# Nanobody mutations at a phosphohydrolase interface

The target is a phosphohydrolase from *Bradyrhizobium retamae*.

Target sequence: MYDGRMVDVLNLQPEDVRPHNFIHSICNLNRYTGHLPFPISVGLHSLRMAERVPPHLRQAALIHDWSEACFNDIASPIKATLGNYKKHEKAAGRVIFDAMHVPYELLAEIKQYDVKIRQDERIATWGYENWKSDKWTHDGDAQPIGITFVEQHWRDVRAEYTDYFVRYFPEQDLITWRT

Starting nanobody, numbered sequentially along the chain: QVQLQESGGGLVMTGGSLRLSCAVSGRTDDIYYVAWFRQAPGKEREFVSGMNWSTGMTYSADSVKDRFTISRDKTKNTVYLQMNSLKPEDTAVYYCAAIGLGQRFRLLRPESYNYWGQGTQVTVSS

Predicted starting complex, target first:
Amino acid sequence: MYDGRMVDVLNLQPEDVRPHNFIHSICNLNRYTGHLPFPISVGLHSLRMAERVPPHLRQAALIHDWSEACFNDIASPIKATLGNYKKHEKAAGRVIFDAMHVPYELLAEIKQYDVKIRQDERIATWGYENWKSDKWTHDGDAQPIGITFVEQHWRDVRAEYTDYFVRYFPEQDLITWRT
Amino acid sequence: QVQLQESGGGLVMTGGSLRLSCAVSGRTDDIYYVAWFRQAPGKEREFVSGMNWSTGMTYSADSVKDRFTISRDKTKNTVYLQMNSLKPEDTAVYYCAAIGLGQRFRLLRPESYNYWGQGTQVTVSS
């Protein structure tokens, strides 16, 4: 982890859930396996989602992909061929949500926004003409939310994410970023 | 090091307003977050309102979020707490506090704050 601790991601414990490790990781973890014309990190994705979901979903939106700090951002078609991968990822996700005091059942409500935001990401990067390509069959007829994604340095994304995080998780333990 | 000096406390009637000031001096480039805490007689010190020093993003406790506003004048390195619609339960010593860079912290916990002012008394009478 970013703080130098060794963590067993297949047997994640509540004390392993330290926000600064997850925030740093997801702000450096690029979506779409790095193929976008400019990087959109898991952190940037989660931050922009949190700004658009109803208030009761904002905590869940911020942390919904924290398990990817342990398991990476793997495309759904590939993930489906990897034996116990989804099982382990879900188990880690439950530990994370419980440790952060966010009801795990809210994740189901987040999924609809996740699908819609993928359309905004496609529009910002591959353009409006390509966002409904048959290449994106996993998303069906989902419509974009209207989020504008622009290229941002990962340190700026981490700073913005952290500011949003402290507002909605004021009792959580953090470390101030040095640079 | 960082020095914090509060001012603007005093006596005010219920429903009145006060504006507290916190003059920030010294190594201000080492500041991550500045906040107001208060301590009523016989109670523990509690978080009131705070601001990220670099971004200006604010957070206020639910009990005051519709009545108190934190702000900053960067040209004077001064943080303000505008207190409106004051109530007797707002009577306390108000402290300015800061978190330095490179620190572990919990935003609402007084022990996370490295720098403290001496406090200013606010008294709200019926």

All structures and binding outcomes here are computed predictions, and none comes from an experiment.

## CDR3 along the target's acidic loop and helix

Step 1 mutates binder Arg104 to Leu, and the nanobody is predicted to bind more strongly. Arg104 forms a salt bridge with target Asp173 and packs against Ile175, whereas Leu104 rests on Asp173 and Leu174. Binder Arg106 now makes the salt bridge to Asp173, which suggests that a neighbouring arginine can supply the charge. This variant becomes the parent sequence, the design on which the next mutation is made.

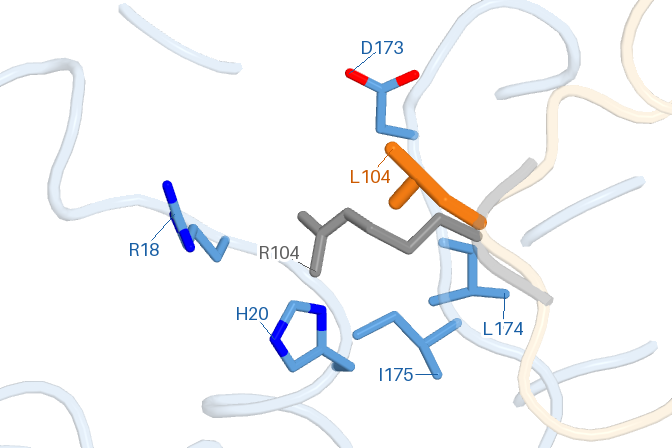
Arg104 to Leu near target Asp173, Leu174 and Ile175, with the old side chain in gray, the new one in orange and target residues in blue. In every panel, a dashed line is a polar contact in that particular model; the text counts only contacts that most of the models share.

Given binder Leu108 to Lys in step 2, the variant is expected to surpass the parent sequence in binding. Leu108 lies against target Pro170, while Lys108 has no lasting contact. Elsewhere, binder Tyr32 gains packing on target Trp177, binder Tyr33 on Thr176, and binder Tyr59 hydrogen bonds to the Asp163 backbone. The benefit may therefore come indirectly, from a slightly different seating of the nanobody. Lys108 is carried forward.

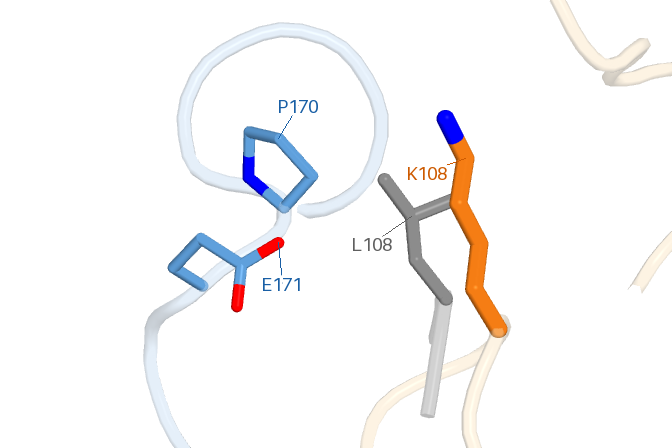
Leu108 to Lys, with target Pro170 and Glu171.

In step 3, binder Leu107 to Glu diminishes predicted affinity. The leucine packs on Val166 in the target helix, and the glutamate instead forms a salt bridge with Arg167. Binder Met57 and Phe105 gain packing, but binder Tyr33 leaves target Thr176, and the hydrogen bonds from binder Thr55 to Asp163 and from the Thr58 backbone to Arg167 disappear. The new charge pair apparently does not repay these losses, and Leu107 stays.

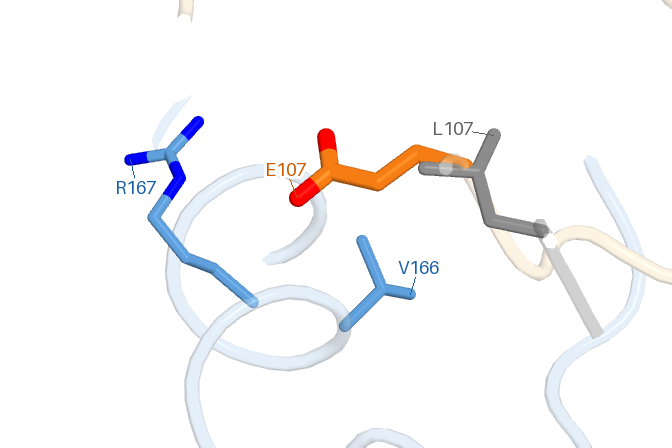
Leu107 to Glu, with target Val166 and Arg167.

## CDR2 at the target helix

If binder Thr55 is changed to Gln, as in step 4, predicted binding is far weaker. Thr55 hydrogen bonds to target Asp163, and the variant cannot be placed reliably on the target. Glutamine can also donate a hydrogen bond, but it may be too long for a spacing that suits the threonine hydroxyl. The mutation is dropped.

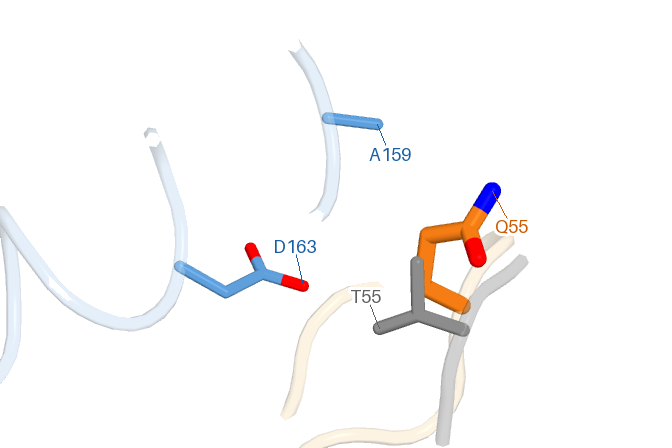
Thr55 to Gln, with target Ala159 and Asp163.

## CDR3 positions 106 and 107

With binder Arg106 to Tyr in step 5, the variant is expected to fall far short of the parent sequence. Arg106 lies along target Glu171, Gln172 and Asp173, forming salt bridges with both acids and a hydrogen bond to the Glu171 backbone. The tyrosine variant has no dependable binding mode, plausibly because a neutral ring cannot complement this acidic loop. Arg106 is kept.

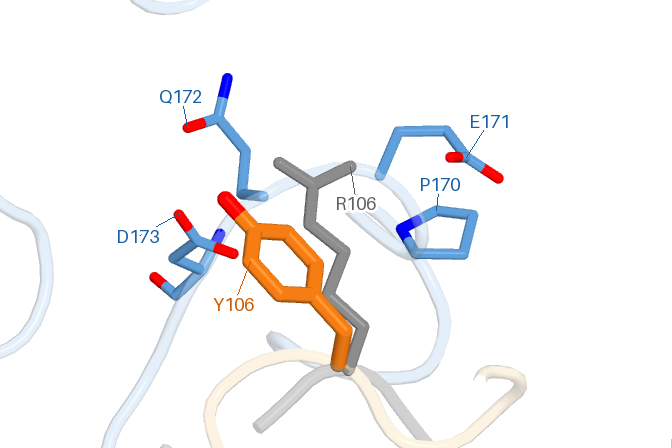
Arg106 to Tyr, laid onto the parent's pose, with target Pro170 through Asp173.

Step 6, binder Leu107 to Ile, greatly lowers predicted affinity. The leucine's contact is with target Val166, and no convincing complex emerges with isoleucine. Both residues are hydrophobic and equal in size, but isoleucine branches closer to the backbone, so shape probably matters here as well as nonpolar character. The parent sequence is unchanged.

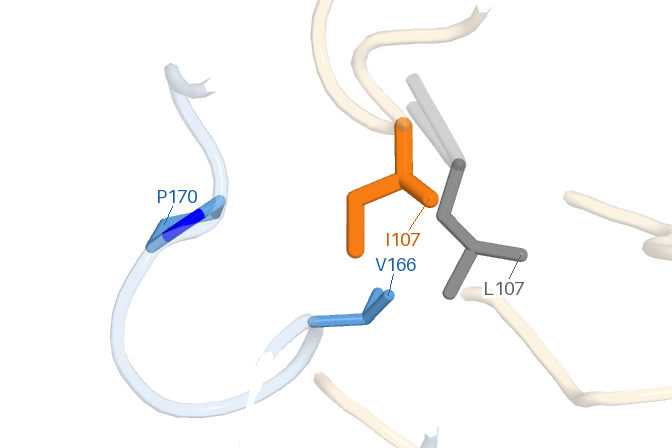
Leu107 to Ile, with target Val166 and Pro170.

## CDR1 at the target's C-terminal end

When step 7 changes binder Tyr32 to Leu, the nanobody is predicted to bind much less strongly. Tyr32 packs against target Thr176 and Trp177, while the placement of the leucine variant is uncertain. A shorter, purely nonpolar side chain may be a poor match for this stretch, and it is not adopted.

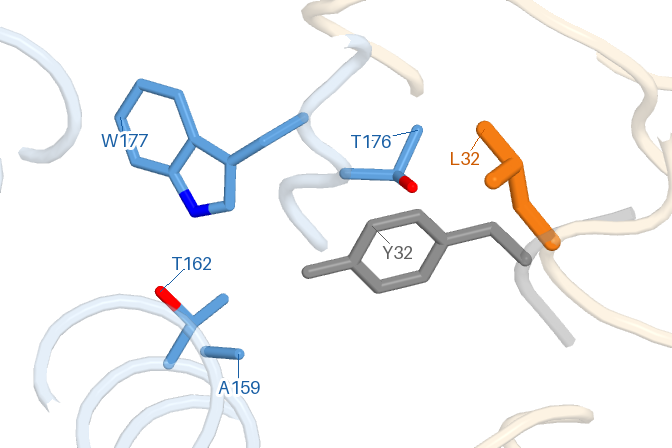
Tyr32 to Leu, with target Ala159, Thr162, Thr176 and Trp177.

Given binder Tyr32 to Phe in step 8, expected binding again falls well below that of the parent sequence. The ring still packs on target Thr176 and Trp177, although binder Tyr33 loses its contact with Thr176. Removing the hydroxyl may matter, but these contacts do not fully explain so large a drop. The mutation is discarded.

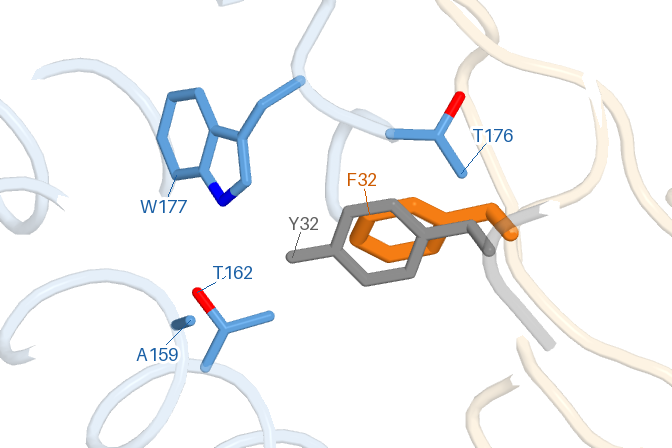
Tyr32 to Phe, with target Ala159, Thr162, Thr176 and Trp177.

In step 9, binder Tyr32 to Arg improves predicted affinity. Arginine keeps the packing on target Thr176 and replaces packing on Trp177 with hydrogen bonds to the backbone of Trp177 and Arg178. Around target Asp163, binder Thr55 gains packing, while binder Asn52 loses it and Tyr59 gives up a hydrogen bond. Taken with the leucine and phenylalanine results, this suggests that position 32 benefits from a long side chain with a polar tip. Arg32 joins the parent sequence.

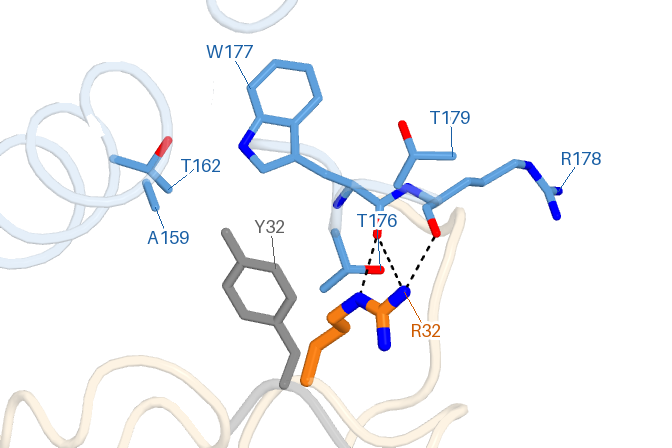
Tyr32 to Arg, with target Ala159, Thr162 and Thr176 through Thr179.

## Hydrogen bonds to target Thr176 and Asp163

If binder Gly100 becomes Asp, as in step 10, the nanobody is predicted to bind far less strongly. The glycine backbone hydrogen bonds to target Thr176, and the variant finds no reliable position on the target. A charged side chain may disturb a CDR3 conformation that depends on glycine's small size and flexibility. Gly100 remains.

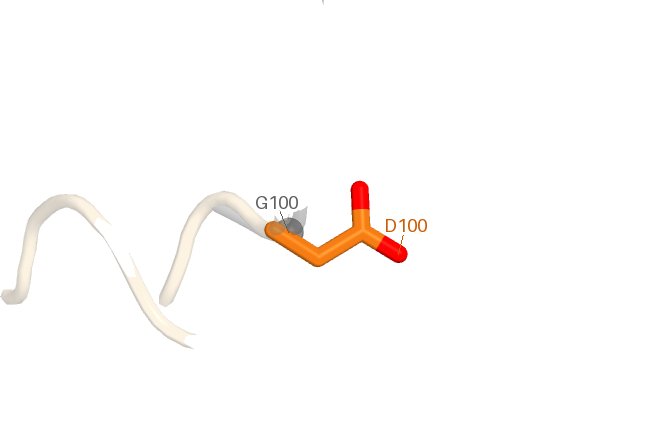
Gly100 to Asp, laid onto the parent's pose, with no target residue near enough to draw.

Step 11 repeats binder Thr55 to Gln, now alongside Arg32, and the variant is expected to trail the parent sequence by a wide margin. Thr55 both packs on and hydrogen bonds to target Asp163, whereas Gln55 only packs on Ala159. This supports the inference that the longer side chain overshoots the aspartate. Thr55 is retained.

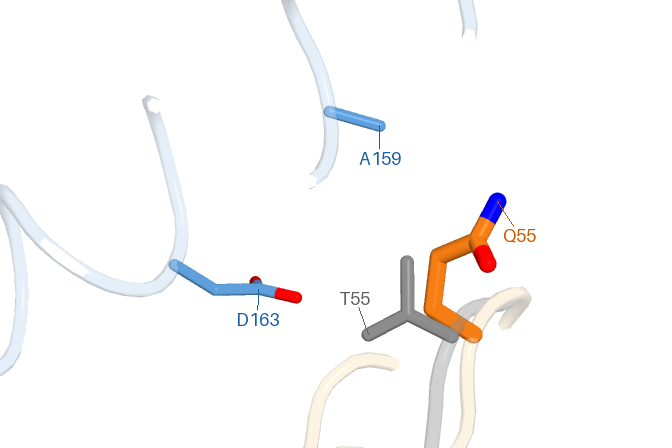
Thr55 to Gln in the Arg32 background, with target Ala159 and Asp163.

Predicted affinity drops sharply with binder Gln103 to Glu in step 12. Either residue hydrogen bonds to target Thr176 through its backbone, and binder Arg109 even gains a salt bridge with Asp173. The contacts thus leave the loss unexplained, though added negative charge near an acidic target loop is one possibility. The mutation is not kept.

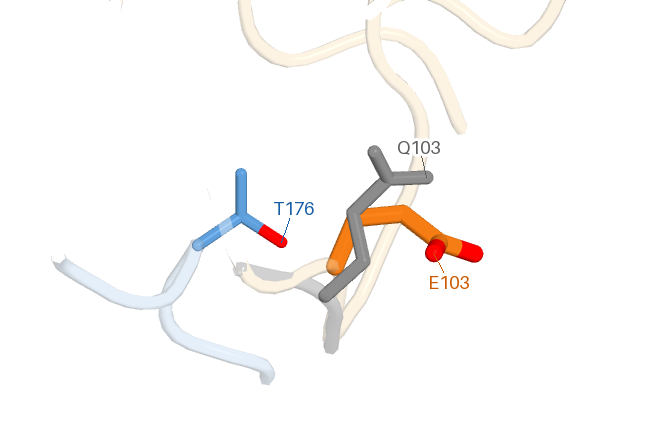
Gln103 to Glu, with target Thr176.

## Positions in and around the CDR3 contact

When step 13 returns binder Leu104 to Arg, predicted binding is about as strong as before. In this parent sequence the leucine only grazes target His20, Asp173, Leu174 and Ile175, while arginine packs on Asp173 and restores its salt bridge. The advantage of leucine in step 1 therefore seems to depend on the surrounding sequence. Leu104 stays.

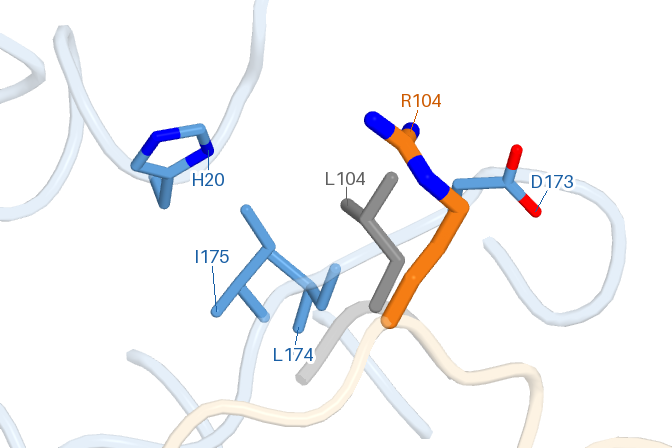
Leu104 to Arg, with target His20, Asp173, Leu174 and Ile175.

Given binder Glu111 to Asp in step 14, the variant is expected to roughly equal the parent sequence in binding. Neither residue makes a persistent target contact, and the charge is conserved, which probably explains the tolerance. The parent sequence keeps Glu111.

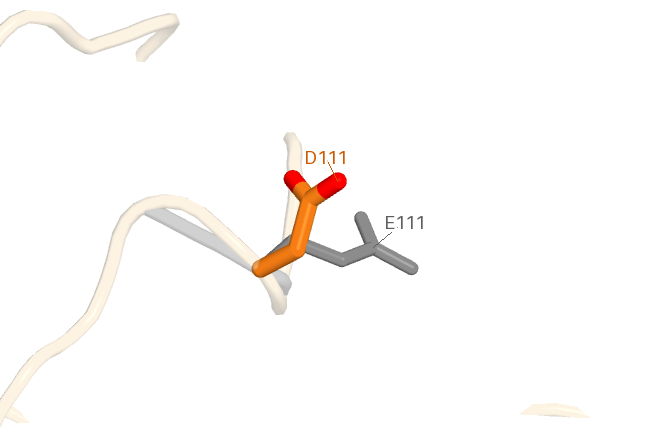
Glu111 to Asp, with no target residue near enough to draw.

In step 15, binder Tyr33 to Leu strongly diminishes predicted affinity. This CDR1 tyrosine packs on target Thr176, and leucine does not hold that contact. Binder Asn52 and Tyr59 gain interactions with target Asp163, but Tyr59 loses its hold on the Asp163 backbone and on Arg167, and binder Arg106 loses its salt bridge with Glu171. The ring may help to seat both CDR2 and CDR3, and Tyr33 is retained.

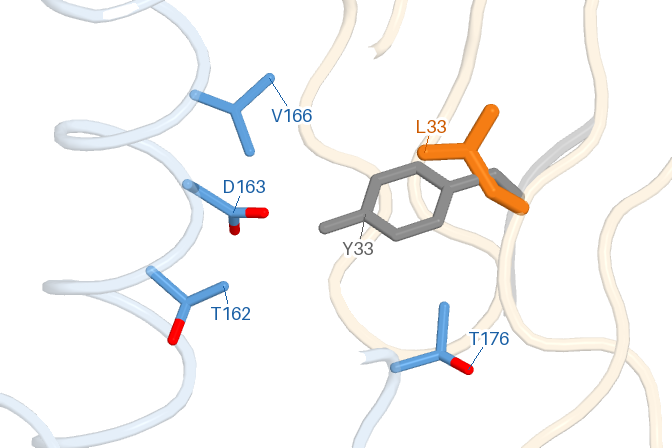
Tyr33 to Leu, with target Thr162, Asp163, Val166 and Thr176.

If binder Ile99 is changed to Val, as in step 16, the nanobody is predicted to bind about as strongly. Isoleucine only brushes target Thr176, whereas valine packs on it, and binder Arg109 gains a salt bridge with Asp173. However, binder Phe105 loses its packing on target Val166, Leu174 and Ile175. The gains and losses may cancel, and Ile99 stays.

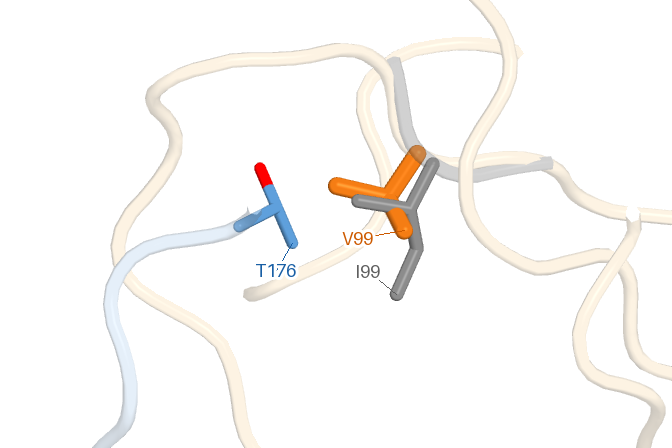
Ile99 to Val, with target Thr176.

With binder Arg106 to His in step 17, the variant is expected to bind far more weakly than the parent sequence. It yields no trustworthy complex in place of the one where arginine bridges target Glu171 and Asp173. Histidine is shorter and mostly uncharged at neutral pH, so, as with tyrosine, the missing positive charge is a likely cause. Arg106 remains.

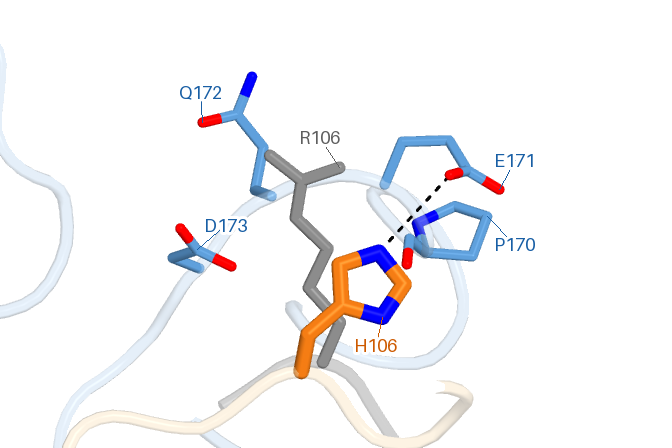
Arg106 to His, with target Pro170 through Asp173.

## The CDR2 backbone

Predicted affinity is essentially retained with binder Thr58 to Asp in step 18. Both residues hydrogen bond to target Arg167 through their backbone, so the side chain appears to matter little. The mutation is not carried forward.

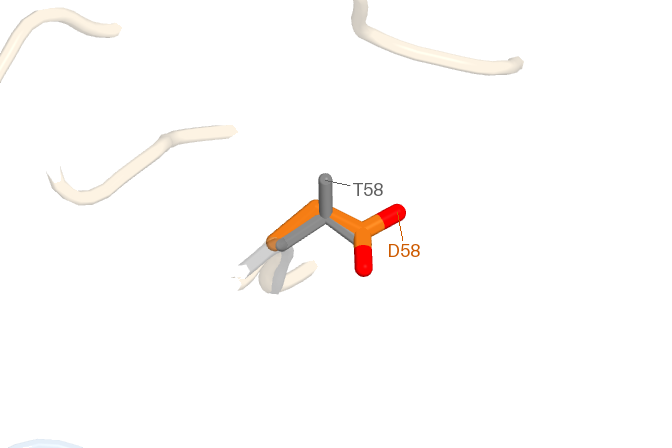
Thr58 to Asp, with no target residue near enough to draw.

## The resulting complex

The best design overall is the step 9 variant, which combines Tyr32 to Arg, Arg104 to Leu and Leu108 to Lys. It is predicted to bind far more strongly than the starting nanobody, and its interface is modelled with confidence.

Final sequence: QVQLQESGGGLVMTGGSLRLSCAVSGRTDDIRYVAWFRQAPGKEREFVSGMNWSTGMTYSADSVKDRFTISRDKTKNTVYLQMNSLKPEDTAVYYCAAIGLGQLFRLKRPESYNYWGQGTQVTVSS

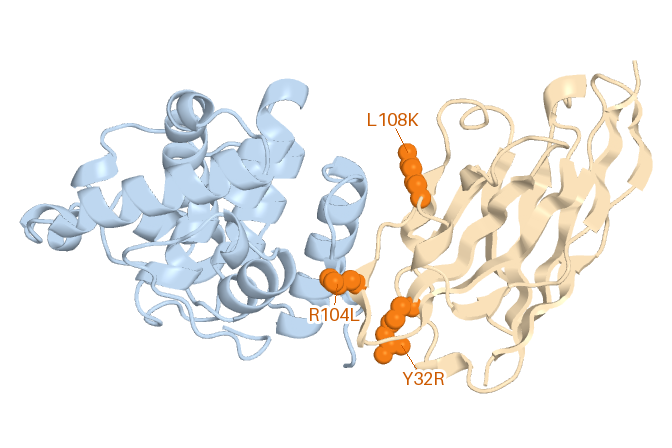
The whole final complex, with the target in pale blue, the binder in pale orange and the side chains that differ from the start as orange spheres.

## What the target favors

Along the target strand from Leu174 to Thr176, the predictions favor backbone hydrogen bonds from binder Gly100, Gly102, Gln103 and Phe105, with Tyr33 packed on Thr176. Binder Phe105 also packs on that strand and joins Leu107 against target Val166. At the target's C-terminal end, the preferred residue is arginine at binder position 32, which reaches the backbone of Trp177 and Arg178.

The acidic loop at target Glu171 and Asp173 favors the long, positive side chain of binder Arg106. On the helix, target Asp163 takes hydrogen bonds from the short polar side chains of binder Asn52 and Thr55, with Met57 and Tyr59 packed nearby. Binder position 108 does better with lysine than leucine despite losing direct contact, while positions 58, 99, 104 and 111 tolerate the alternatives tried.

The predictions disfavor purely nonpolar residues at binder position 32, leucine at 33, glutamine at 55, isoleucine at 107, neutral rings at 106, and acidic residues at 100, 103 and 107.